# Mutating an antibody Fv against an Enterococcus PTS EIIB protein

The target was a PTS EIIB type-2 domain-containing protein from Enterococcus.

Target sequence: MIMEKKNILVVCGNGAATSTMVLQTLKEMFDEKGVRVELAQKKVQEVNELIKDDYYDMVVSTSGTDFVNPHSIPVFSGVPLLTGLGKEQMLDDVLAALK

Starting Fv, with heavy (HC) and light (LC) chains each numbered sequentially: VH: QVQLVQSGAEVKKPGASVKVSCKASGYSSTLGNISWVRQAPGQGLEWMGVILKSGIAFYAQKLQGRVTMTTDTSTSTAYMELRSLRSDDTAVYYCARIEGIFFKVWGQGTTVTVSS VL: DIQMTQSPSSLSASVGDRVTITCRASEDIGNALSWYQQKPGKAPKLLIYAADELETGVPSRFSGSGSGTDFTLTISSLQPEDFATYYCQQVLDDFTFGQGTKLEIK

The predicted pose of the binder on its target:
Amino acid sequence: MIMEKKNILVVCGNGAATSTMVLQTLKEMFDEKGVRVELAQKKVQEVNELIKDDYYDMVVSTSGTDFVNPHSIPVFSGVPLLTGLGKEQMLDDVLAALK
Amino acid sequence: QVQLVQSGAEVKKPGASVKVSCKASGYSSTLGNISWVRQAPGQGLEWMGVILKSGIAFYAQKLQGRVTMTTDTSTSTAYMELRSLRSDDTAVYYCARIEGIFFKVWGQGTTVTVSS
Amino acid sequence: DIQMTQSPSSLSASVGDRVTITCRASEDIGNALSWYQQKPGKAPKLLIYAADELETGVPSRFSGSGSGTDFTLTISSLQPEDFATYYCQQVLDDFTFGQGTKLEIK
Repeated sequence: MIMEKKNILVVCGNGAATSTMVLQTLKEMFDEKGVRVELAQKKVQEVNELIKDDYYDMVVSTSGTDFVNPHSIPVFSGVPLLTGLGKEQMLDDVLAALK
Repeated sequence: QVQLVQSGAEVKKPGASVKVSCKASGYSSTLGNISWVRQAPGQGLEWMGVILKSGIAFYAQKLQGRVTMTTDTSTSTAYMELRSLRSDDTAVYYCARIEGIFFKVWGQGTTVTVSS
Repeated sequence: DIQMTQSPSSLSASVGDRVTITCRASEDIGNALSWYQQKPGKAPKLLIYAADELETGVPSRFSGSGSGTDFTLTISSLQPEDFATYYCQQVLDDFTFGQGTKLEIK
């Protein structure tokens, strides 16, 4: 059986509590929708190096969204998942960007 | 309609440890994500850390190595243990239930006095 | 760490006055900011979340504004029960509080 797995980069600042909440919300949504994903949690300082390669399908960040992005990987703010404001729209946009 | 009820006041000597409990009660009685916040006499609020319902905990950098947060889901109780107590750890310790990232429900507070 | 600085540290005002308290974040936090009221001997009470959203049961004379690094809590017509200390809290990266603003009623 061949299943297309999506690799998602979740970006955190100095602390990890809020980015872990973002990661858990995304995991729950992807499990509910049957989308096979791998979620990696990395510090904001690592992001530009990590996305030089065409490995990640998406970035979700609580530490800004302005990265050096040679492969035009979709980048989303994780803030709507934290506040709950605009959460449904953000999740819909995330799902659409992975198709 | 969750209420958080904390354990009673504690008097400790420097070098000791304290463990404060925070029990969820009401007809829901689920813990959720629990954060701990302390307030020294006449001072502001200081965030100490959070324990997520998954059991993963994150601590304020200043307290890393001295604090442990745990939960017991069978009793809907969260615990905060602070070790190697100093006089400047004298404070009221609050637990709060987080909904998303917002501290919606707070316990009544637990006074911990550290004196030699 | 994201540091939160409140102004003023204390103020006195009369019933009916418009009161403004400010909070500045050391980094852009978007709208990830909460405001709390605390009366002596009591736990803090959430007033405003997401910078400008009024919590259920909070009187409409309270409002929040701002985005990024500069935030304001406003009480449009001060009441005697508003005597308290007010705290902002950033909720983007860990959960740090401002140092507080003590509001006294003349």

All structures and mutation effects here were predicted computationally, not measured.

## Variant 1: HC Phe102 to Ala, LC Phe95 to Leu

HC Phe102 rested on target Thr83, and LC Phe95 on target Thr18 and Met21. With Ala and Leu in their places, predicted association was disfavored relative to the parent sequence, which was kept.

HC Ala102 made no lasting contact, and LC Leu95 only grazed target Thr18. Lost packing probably outweighed the contacts that HC Ile101 picked up.

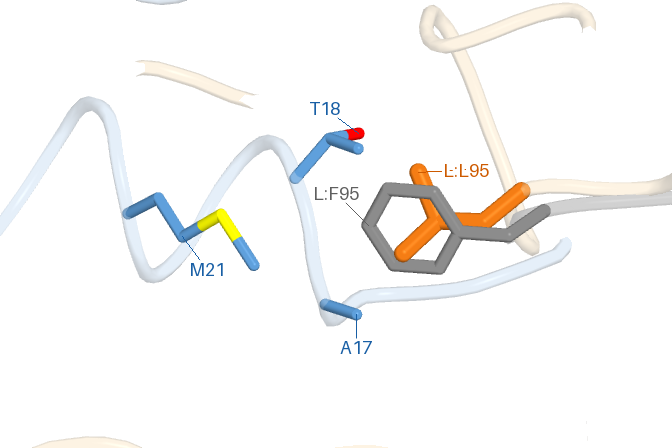
LC Phe95 to Leu (old side chain gray, new orange), with target Ala17, Thr18 and Met21 in blue. Dashes in these pictures mark polar contacts in a single prediction; a bond that most other predictions lack is treated as absent in the text.

## Variant 2: LC Ala50 to Glu, LC Leu92 to Tyr

LC Ala50 lay against target Thr83 and Leu85, while LC Leu92 touched target Thr62 and hydrogen-bonded through its backbone to Thr18. On this prediction, the pair would make binding much weaker, so it was dropped.

LC Glu50 lost target Leu85, and LC Tyr92 lost the hydrogen bond. A carboxylate beside leucine and a bulky ring were both plausible culprits.

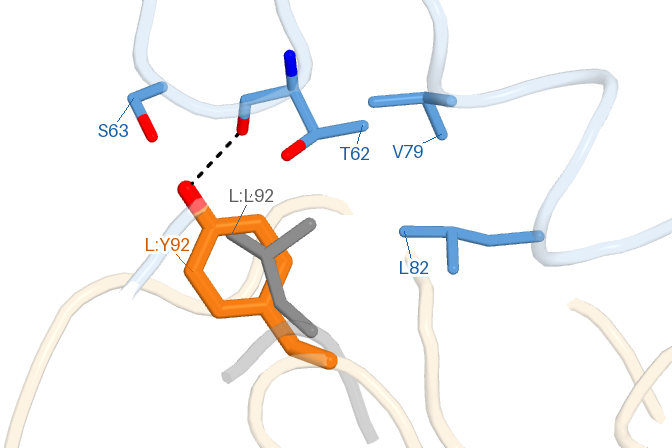
LC Leu92 to Tyr, with target Thr62, Ser63, Val79 and Leu82.

## Variant 3: LC Leu92 to Asn, LC Asp93 to His

LC Leu92 contacted target Thr18 and Thr62, and LC Asp93 hydrogen-bonded to the target backbone at Asn14 and Gly15. Set against the parent sequence, this variant was a weaker predicted binder and was discarded.

Both new residues merely brushed the target. Their lost hydrogen bonds apparently mattered more than new HC contacts with target Met21 and Gln24.

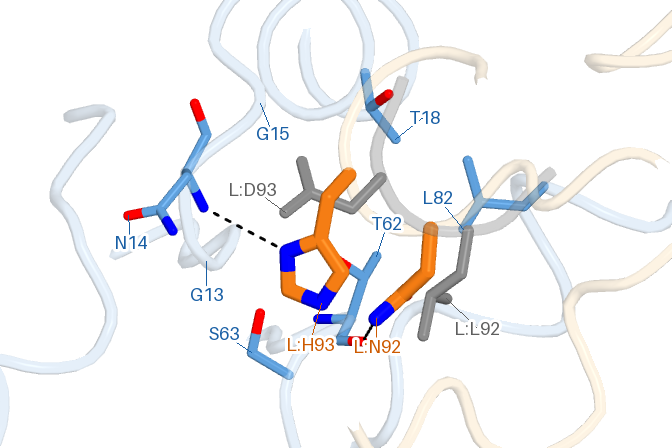
LC Leu92 to Asn and Asp93 to His, with target Asn14, Gly15, Thr18 and Thr62.

## Variant 4: HC Leu52 to Ala, HC Phe58 to Val

HC Leu52 covered target Thr20 and Met21, and HC Phe58 covered target Ala16, Ala17 and Thr20. Shrinking both tended to worsen modelled binding, so the parent sequence stayed.

HC Ala52 hardly reached this helix, HC Val58 lost target Thr20, and LC Phe95 lost target Met21. Thinner hydrophobic cover was the likely cost, despite new contacts from HC Asn33 and Trp47.

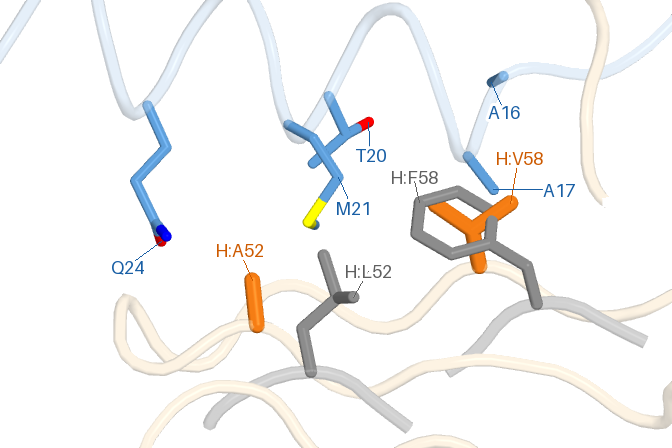
HC Leu52 to Ala and Phe58 to Val, with target Ala16, Ala17, Thr20 and Met21.

## Variant 5: HC Phe102 to Leu, LC Ala50 to Pro

Both original residues touched target Thr83, and LC Ala50 also met target Leu85. Given these mutations, the variant was expected to fall short of the parent sequence and was set aside.

LC Pro50 kept its partners, but HC Leu102 disengaged. LC Asp93 also lost its bond to target Asn14, while LC Asp94 gained one to target Thr18. Either lost packing or proline's constrained backbone could have been responsible.

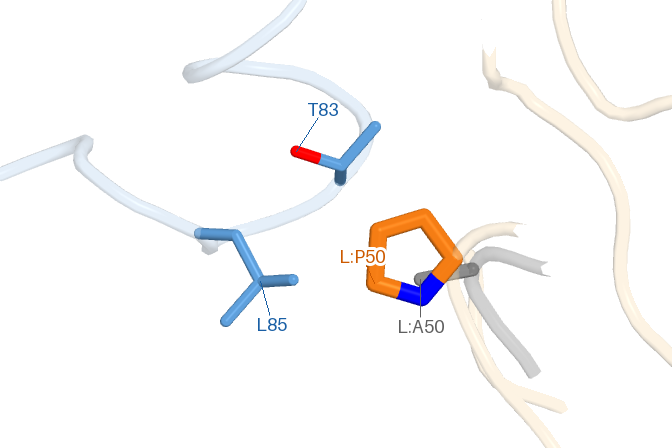
LC Ala50 to Pro, with target Thr83 and Leu85.

## Variant 6: LC Gly30 to Tyr, LC Asp93 to Asn

LC Gly30 had no stable contact, and LC Asp93 bonded to the backbone of target Asn14 and Gly15. For the binder carrying both mutations, predicted association was favored, and it became the parent sequence.

LC Tyr30 hydrogen-bonded to the target Gly64 backbone and leaned on Val79. LC Asn93 traded the old bonds for contact with target Gly13, and LC Asp94 gained a bond to target Thr18. Tyrosine's reach plausibly helped, though its effect was not isolated.

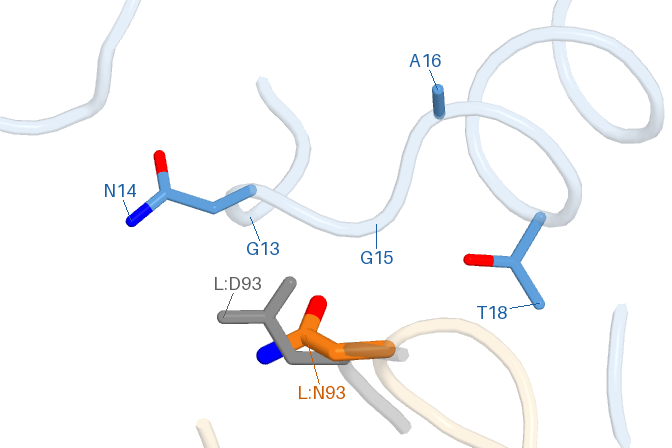
LC Asp93 to Asn, with target Gly13, Asn14 and Gly15.

## Variant 7: HC Gly100 to Ser, HC Ile101 to Ala

HC Gly100 made no consistent contact, while HC Ile101 sat against target Leu82 and Thr83. The prediction was that these mutations would strengthen binding, and both were carried forward.

HC Ser100 skimmed the surface, and HC Ala101 both touched target Leu82 and formed a backbone-to-backbone hydrogen bond with it. The smaller side chain may have let the main chains settle together.

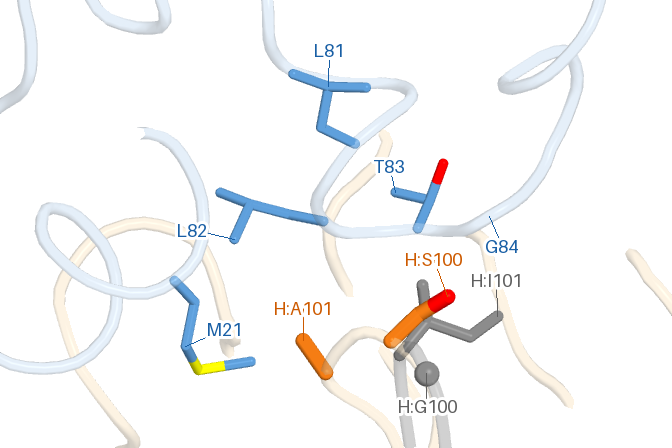
HC Gly100 to Ser and Ile101 to Ala, with target Met21, Leu82 and Thr83.

## Variant 8: LC Tyr30 to Lys, LC Asn31 to Arg, LC Phe95 to Tyr

LC Tyr30 engaged target Gly64 and Val79, LC Asn31 grazed target Val79, Thr83 and Leu85, and LC Phe95 met target Thr18. This variant was a weaker computed binder than the parent sequence and was not kept.

LC Lys30 retained target Val79 but lost the Gly64 bond. That seemed the likeliest cause, since contacts at the other mutated positions changed little.

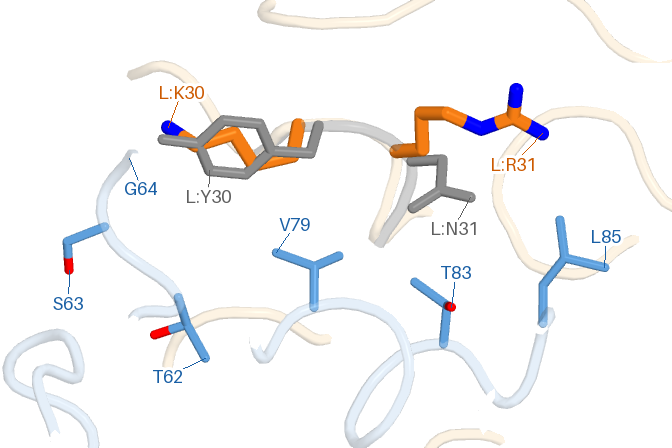
LC Tyr30 to Lys and Asn31 to Arg, with target Gly64, Val79, Thr83 and Leu85.

## Variant 9: HC Asn33 to Gly, HC Ile98 to Val

Both original residues only brushed target Met21. Trimming them tended to leave predicted binding alone, and the parent sequence stood.

HC Gly33 lost contact, while HC Val98 still grazed the methionine. Presumably neither original side chain had contributed much.

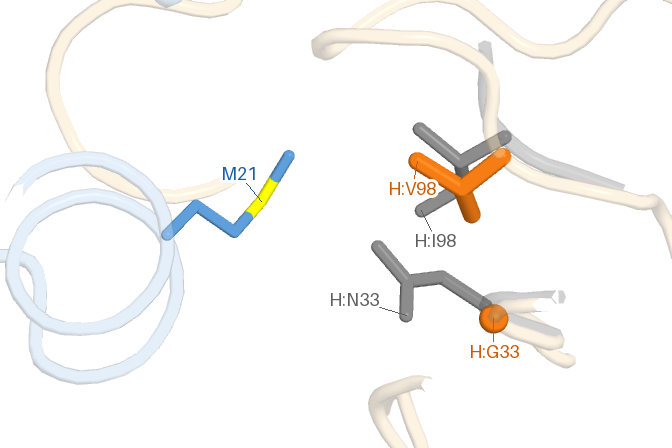
HC Asn33 to Gly and Ile98 to Val, with target Met21.

## Variant 10: HC Phe58 to Leu, LC Tyr30 to Trp, LC Val91 to Leu

HC Phe58 covered target Ala16, Ala17 and Thr20, LC Tyr30 held target Gly64 and Val79, and LC Val91 skimmed target Thr18 and Leu82. The variant was expected to roughly equal the parent sequence, which remained.

HC Leu58 kept the same partners, LC Trp30 lay on target Ser63 and Gly64, and LC Leu91 on target Leu82 and Thr83. This packing, with new LC Asn93 bonds to target Asn14 and Gly15, may have offset losing tyrosine's hydrogen bond.

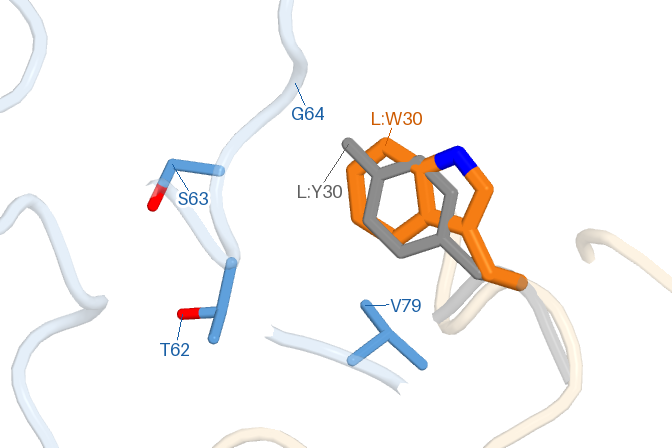
LC Tyr30 to Trp, with target Ser63, Gly64 and Val79.

## Variant 11: HC Ala101 to Met, LC Tyr30 to Ile, LC Asp94 to Asn

HC Ala101 bonded to target Leu82, and LC Tyr30 to target Gly64. LC Asp94 hydrogen-bonded to the backbone of target Ala16, Ala17 and Thr18, and to the Thr18 side chain. With all three replaced, predicted association was strongly disfavored, and the parent sequence was retained.

LC Asn94 kept only part of that network, and the other two positions lost their bonds. Aspartate suits the exposed backbone NH groups at the start of a helix, so removing its charge probably hurt, although the blame could not be apportioned.

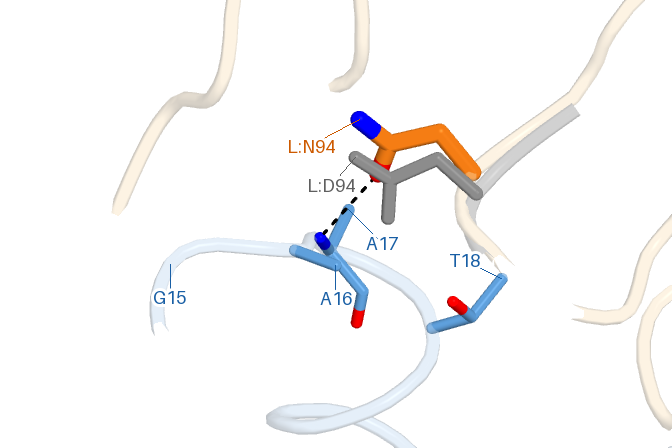
LC Asp94 to Asn, with target Gly15, Ala16, Ala17 and Thr18.

## Variant 12: LC Ala32 to Phe, LC Asn93 to Ser

LC Ala32 lightly touched target Val79 and Thr83, and LC Asn93 rested on target Gly13. As modelled, the pair would make binding far weaker, and it was rejected.

LC Ser93 made only glancing contacts. LC Phe32 pressed against target Val79, Leu82 and Thr83, but LC Tyr30 lost its hold and HC Ala101 its backbone bond. The new ring probably crowded out more useful interactions.

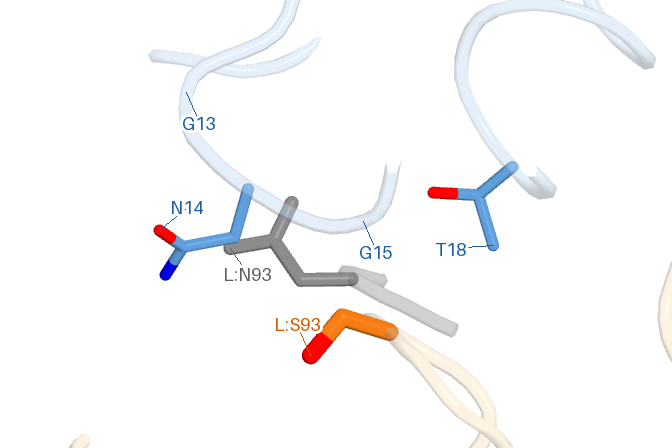
LC Asn93 to Ser, with target Gly13, Asn14, Gly15 and Thr18.

## Variant 13: HC Leu52 to Tyr, HC Ser100 to Ala

HC Leu52 lay on target Thr20 and Met21, while HC Ser100 skimmed target Met21 and Leu81 through Gly84. Set against the parent sequence, this was a roughly equivalent predicted binder and was not adopted.

HC Tyr52 kept the packing and bonded to the target Ala17 backbone, and HC Ala100 behaved like serine. Loss of the salt bridge between HC Lys53 and target Glu28 may have cancelled the gains.

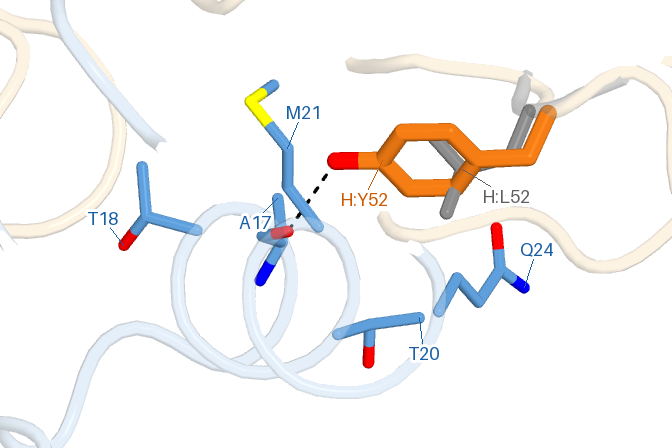
HC Leu52 to Tyr, with target Ala17, Thr20 and Met21.

## Variant 14: LC Tyr30 to Leu, LC Val91 to Ile

LC Tyr30 engaged target Gly64 and Val79, whereas LC Val91 hardly reached target Thr18 and Leu82. These mutations tended to worsen computed binding and were dropped.

LC Ile91 picked up target Thr83, but LC Leu30 only grazed target Thr62 and Val79. Leucine probably lacked the reach of an aromatic side chain.

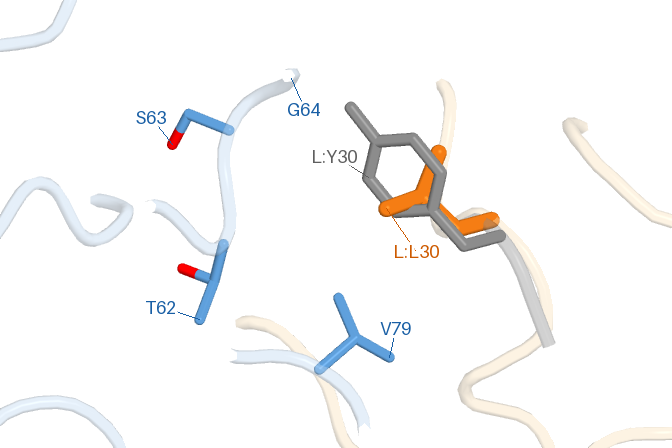
LC Tyr30 to Leu, with target Thr62, Gly64 and Val79.

## Variant 15: HC Asn33 to Asp, LC Tyr49 to Asn

HC Asn33 brushed target Met21, and the framework residue LC Tyr49 brushed target Thr83. The variant was expected to bind about as well as the parent sequence, which stayed.

Both replacements kept those faint contacts, suggesting that these were tolerant, peripheral positions.

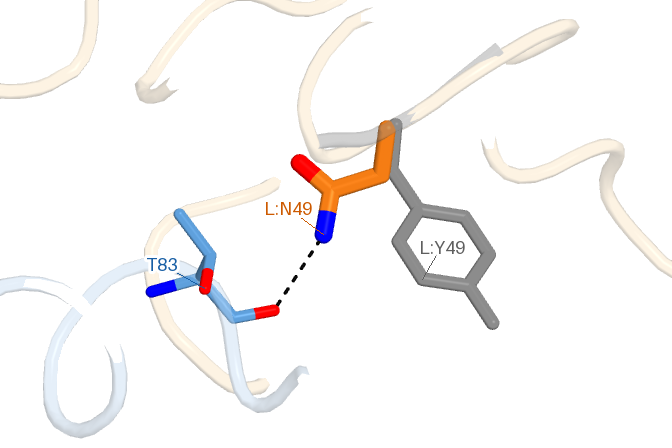
LC Tyr49 to Asn, with target Thr83.

## Variant 16: HC Phe58 to Asn, HC Ile98 to Leu, HC Phe102 to Val

HC Phe58 covered target Ala16, Ala17 and Thr20, HC Ile98 grazed target Met21, and HC Phe102 rested on target Thr83. With these mutations, predicted association was favored, making this the new parent sequence.

HC Leu98 now packed against target Met21, although HC Asn58 lost target Thr20 and HC Val102 made only light contact. HC Leu52 gained target Gln24, HC Ser100 settled on target Leu82, and LC Asn93 bonded to target Asn14. Leucine's different branching and a closer overall fit were plausible reasons, but no single mutation could be credited.

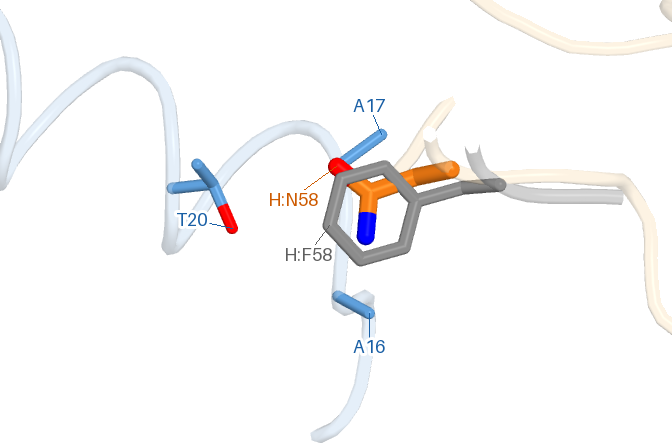
HC Phe58 to Asn, with target Ala16, Ala17 and Thr20.

## Variant 17: HC Ser100 to Ala, LC Asn93 to Ser

HC Ser100 lay on target Leu82, and LC Asn93 touched target Gly13 and bonded to the Asn14 and Gly15 backbone. On this prediction, the pair would make little difference to binding, so the parent sequence was kept.

HC Ala100 preserved the packing, and LC Ser93 kept the bond to target Gly15. This tolerance of serine pointed to LC Phe32 as the likelier problem in variant 12.

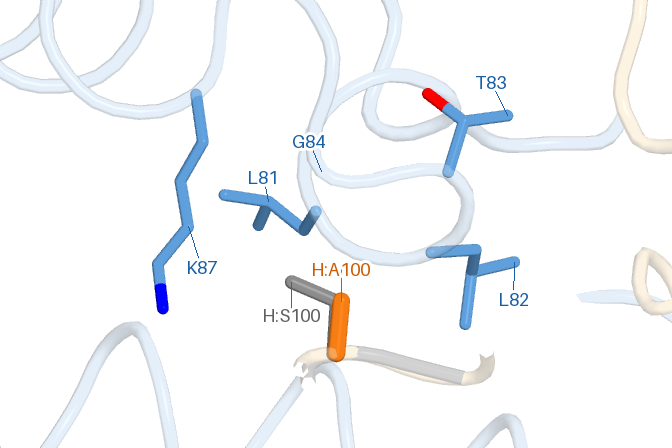
HC Ser100 to Ala, with target Leu81, Leu82, Thr83 and Gly84.

## What this target wants from a binder

The best design was variant 16, predicted to bind far better than the starting Fv. It combined LC Gly30 to Tyr and Asp93 to Asn with HC Phe58 to Asn, Ile98 to Leu, Gly100 to Ser, Ile101 to Ala and Phe102 to Val.

Its sequence: VH: QVQLVQSGAEVKKPGASVKVSCKASGYSSTLGNISWVRQAPGQGLEWMGVILKSGIANYAQKLQGRVTMTTDTSTSTAYMELRSLRSDDTAVYYCARLESAVFKVWGQGTTVTVSS VL: DIQMTQSPSSLSASVGDRVTITCRASEDIYNALSWYQQKPGKAPKLLIYAADELETGVPSRFSGSGSGTDFTLTISSLQPEDFATYYCQQVLNDFTFGQGTKLEIK

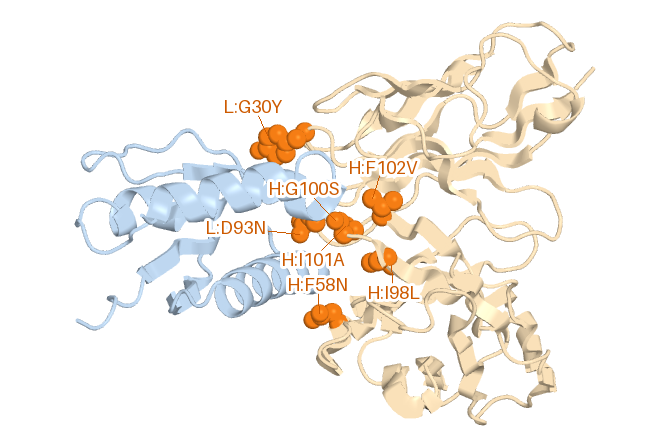
The final complex, with the target pale blue, the binder pale orange and mutated side chains as orange spheres.

Because mutations came in groups, the preferences at each position were inferences. The predictions favored hydrogen bonds to the target backbone: Asp at LC 94 against the helix beginning at target Ala16, a compact polar residue at LC 93, and Ala at HC 101 beside target Leu82. At LC 30 they favored an aromatic residue, Tyr or Trp, reaching target Gly64.

They also favored hydrophobic cover around target Thr18, Thr20 and Met21, from Leu or Tyr at HC 52, Leu at HC 98 and Phe at LC 95. LC Leu92 and Ala50 were retained, as were HC Lys53 and Ser54, which paired with target Glu28 and Gln24. Rings were dispensable at HC 58 and 102, and HC 33 and LC 49 tolerated change.

The predictions argued against bulk at LC 32, Asn at LC 94, Lys or aliphatic residues at LC 30, Glu or Pro at LC 50, and Tyr or Asn at LC 92. Extra packing did not appear to pay when it displaced the surrounding backbone hydrogen bonds.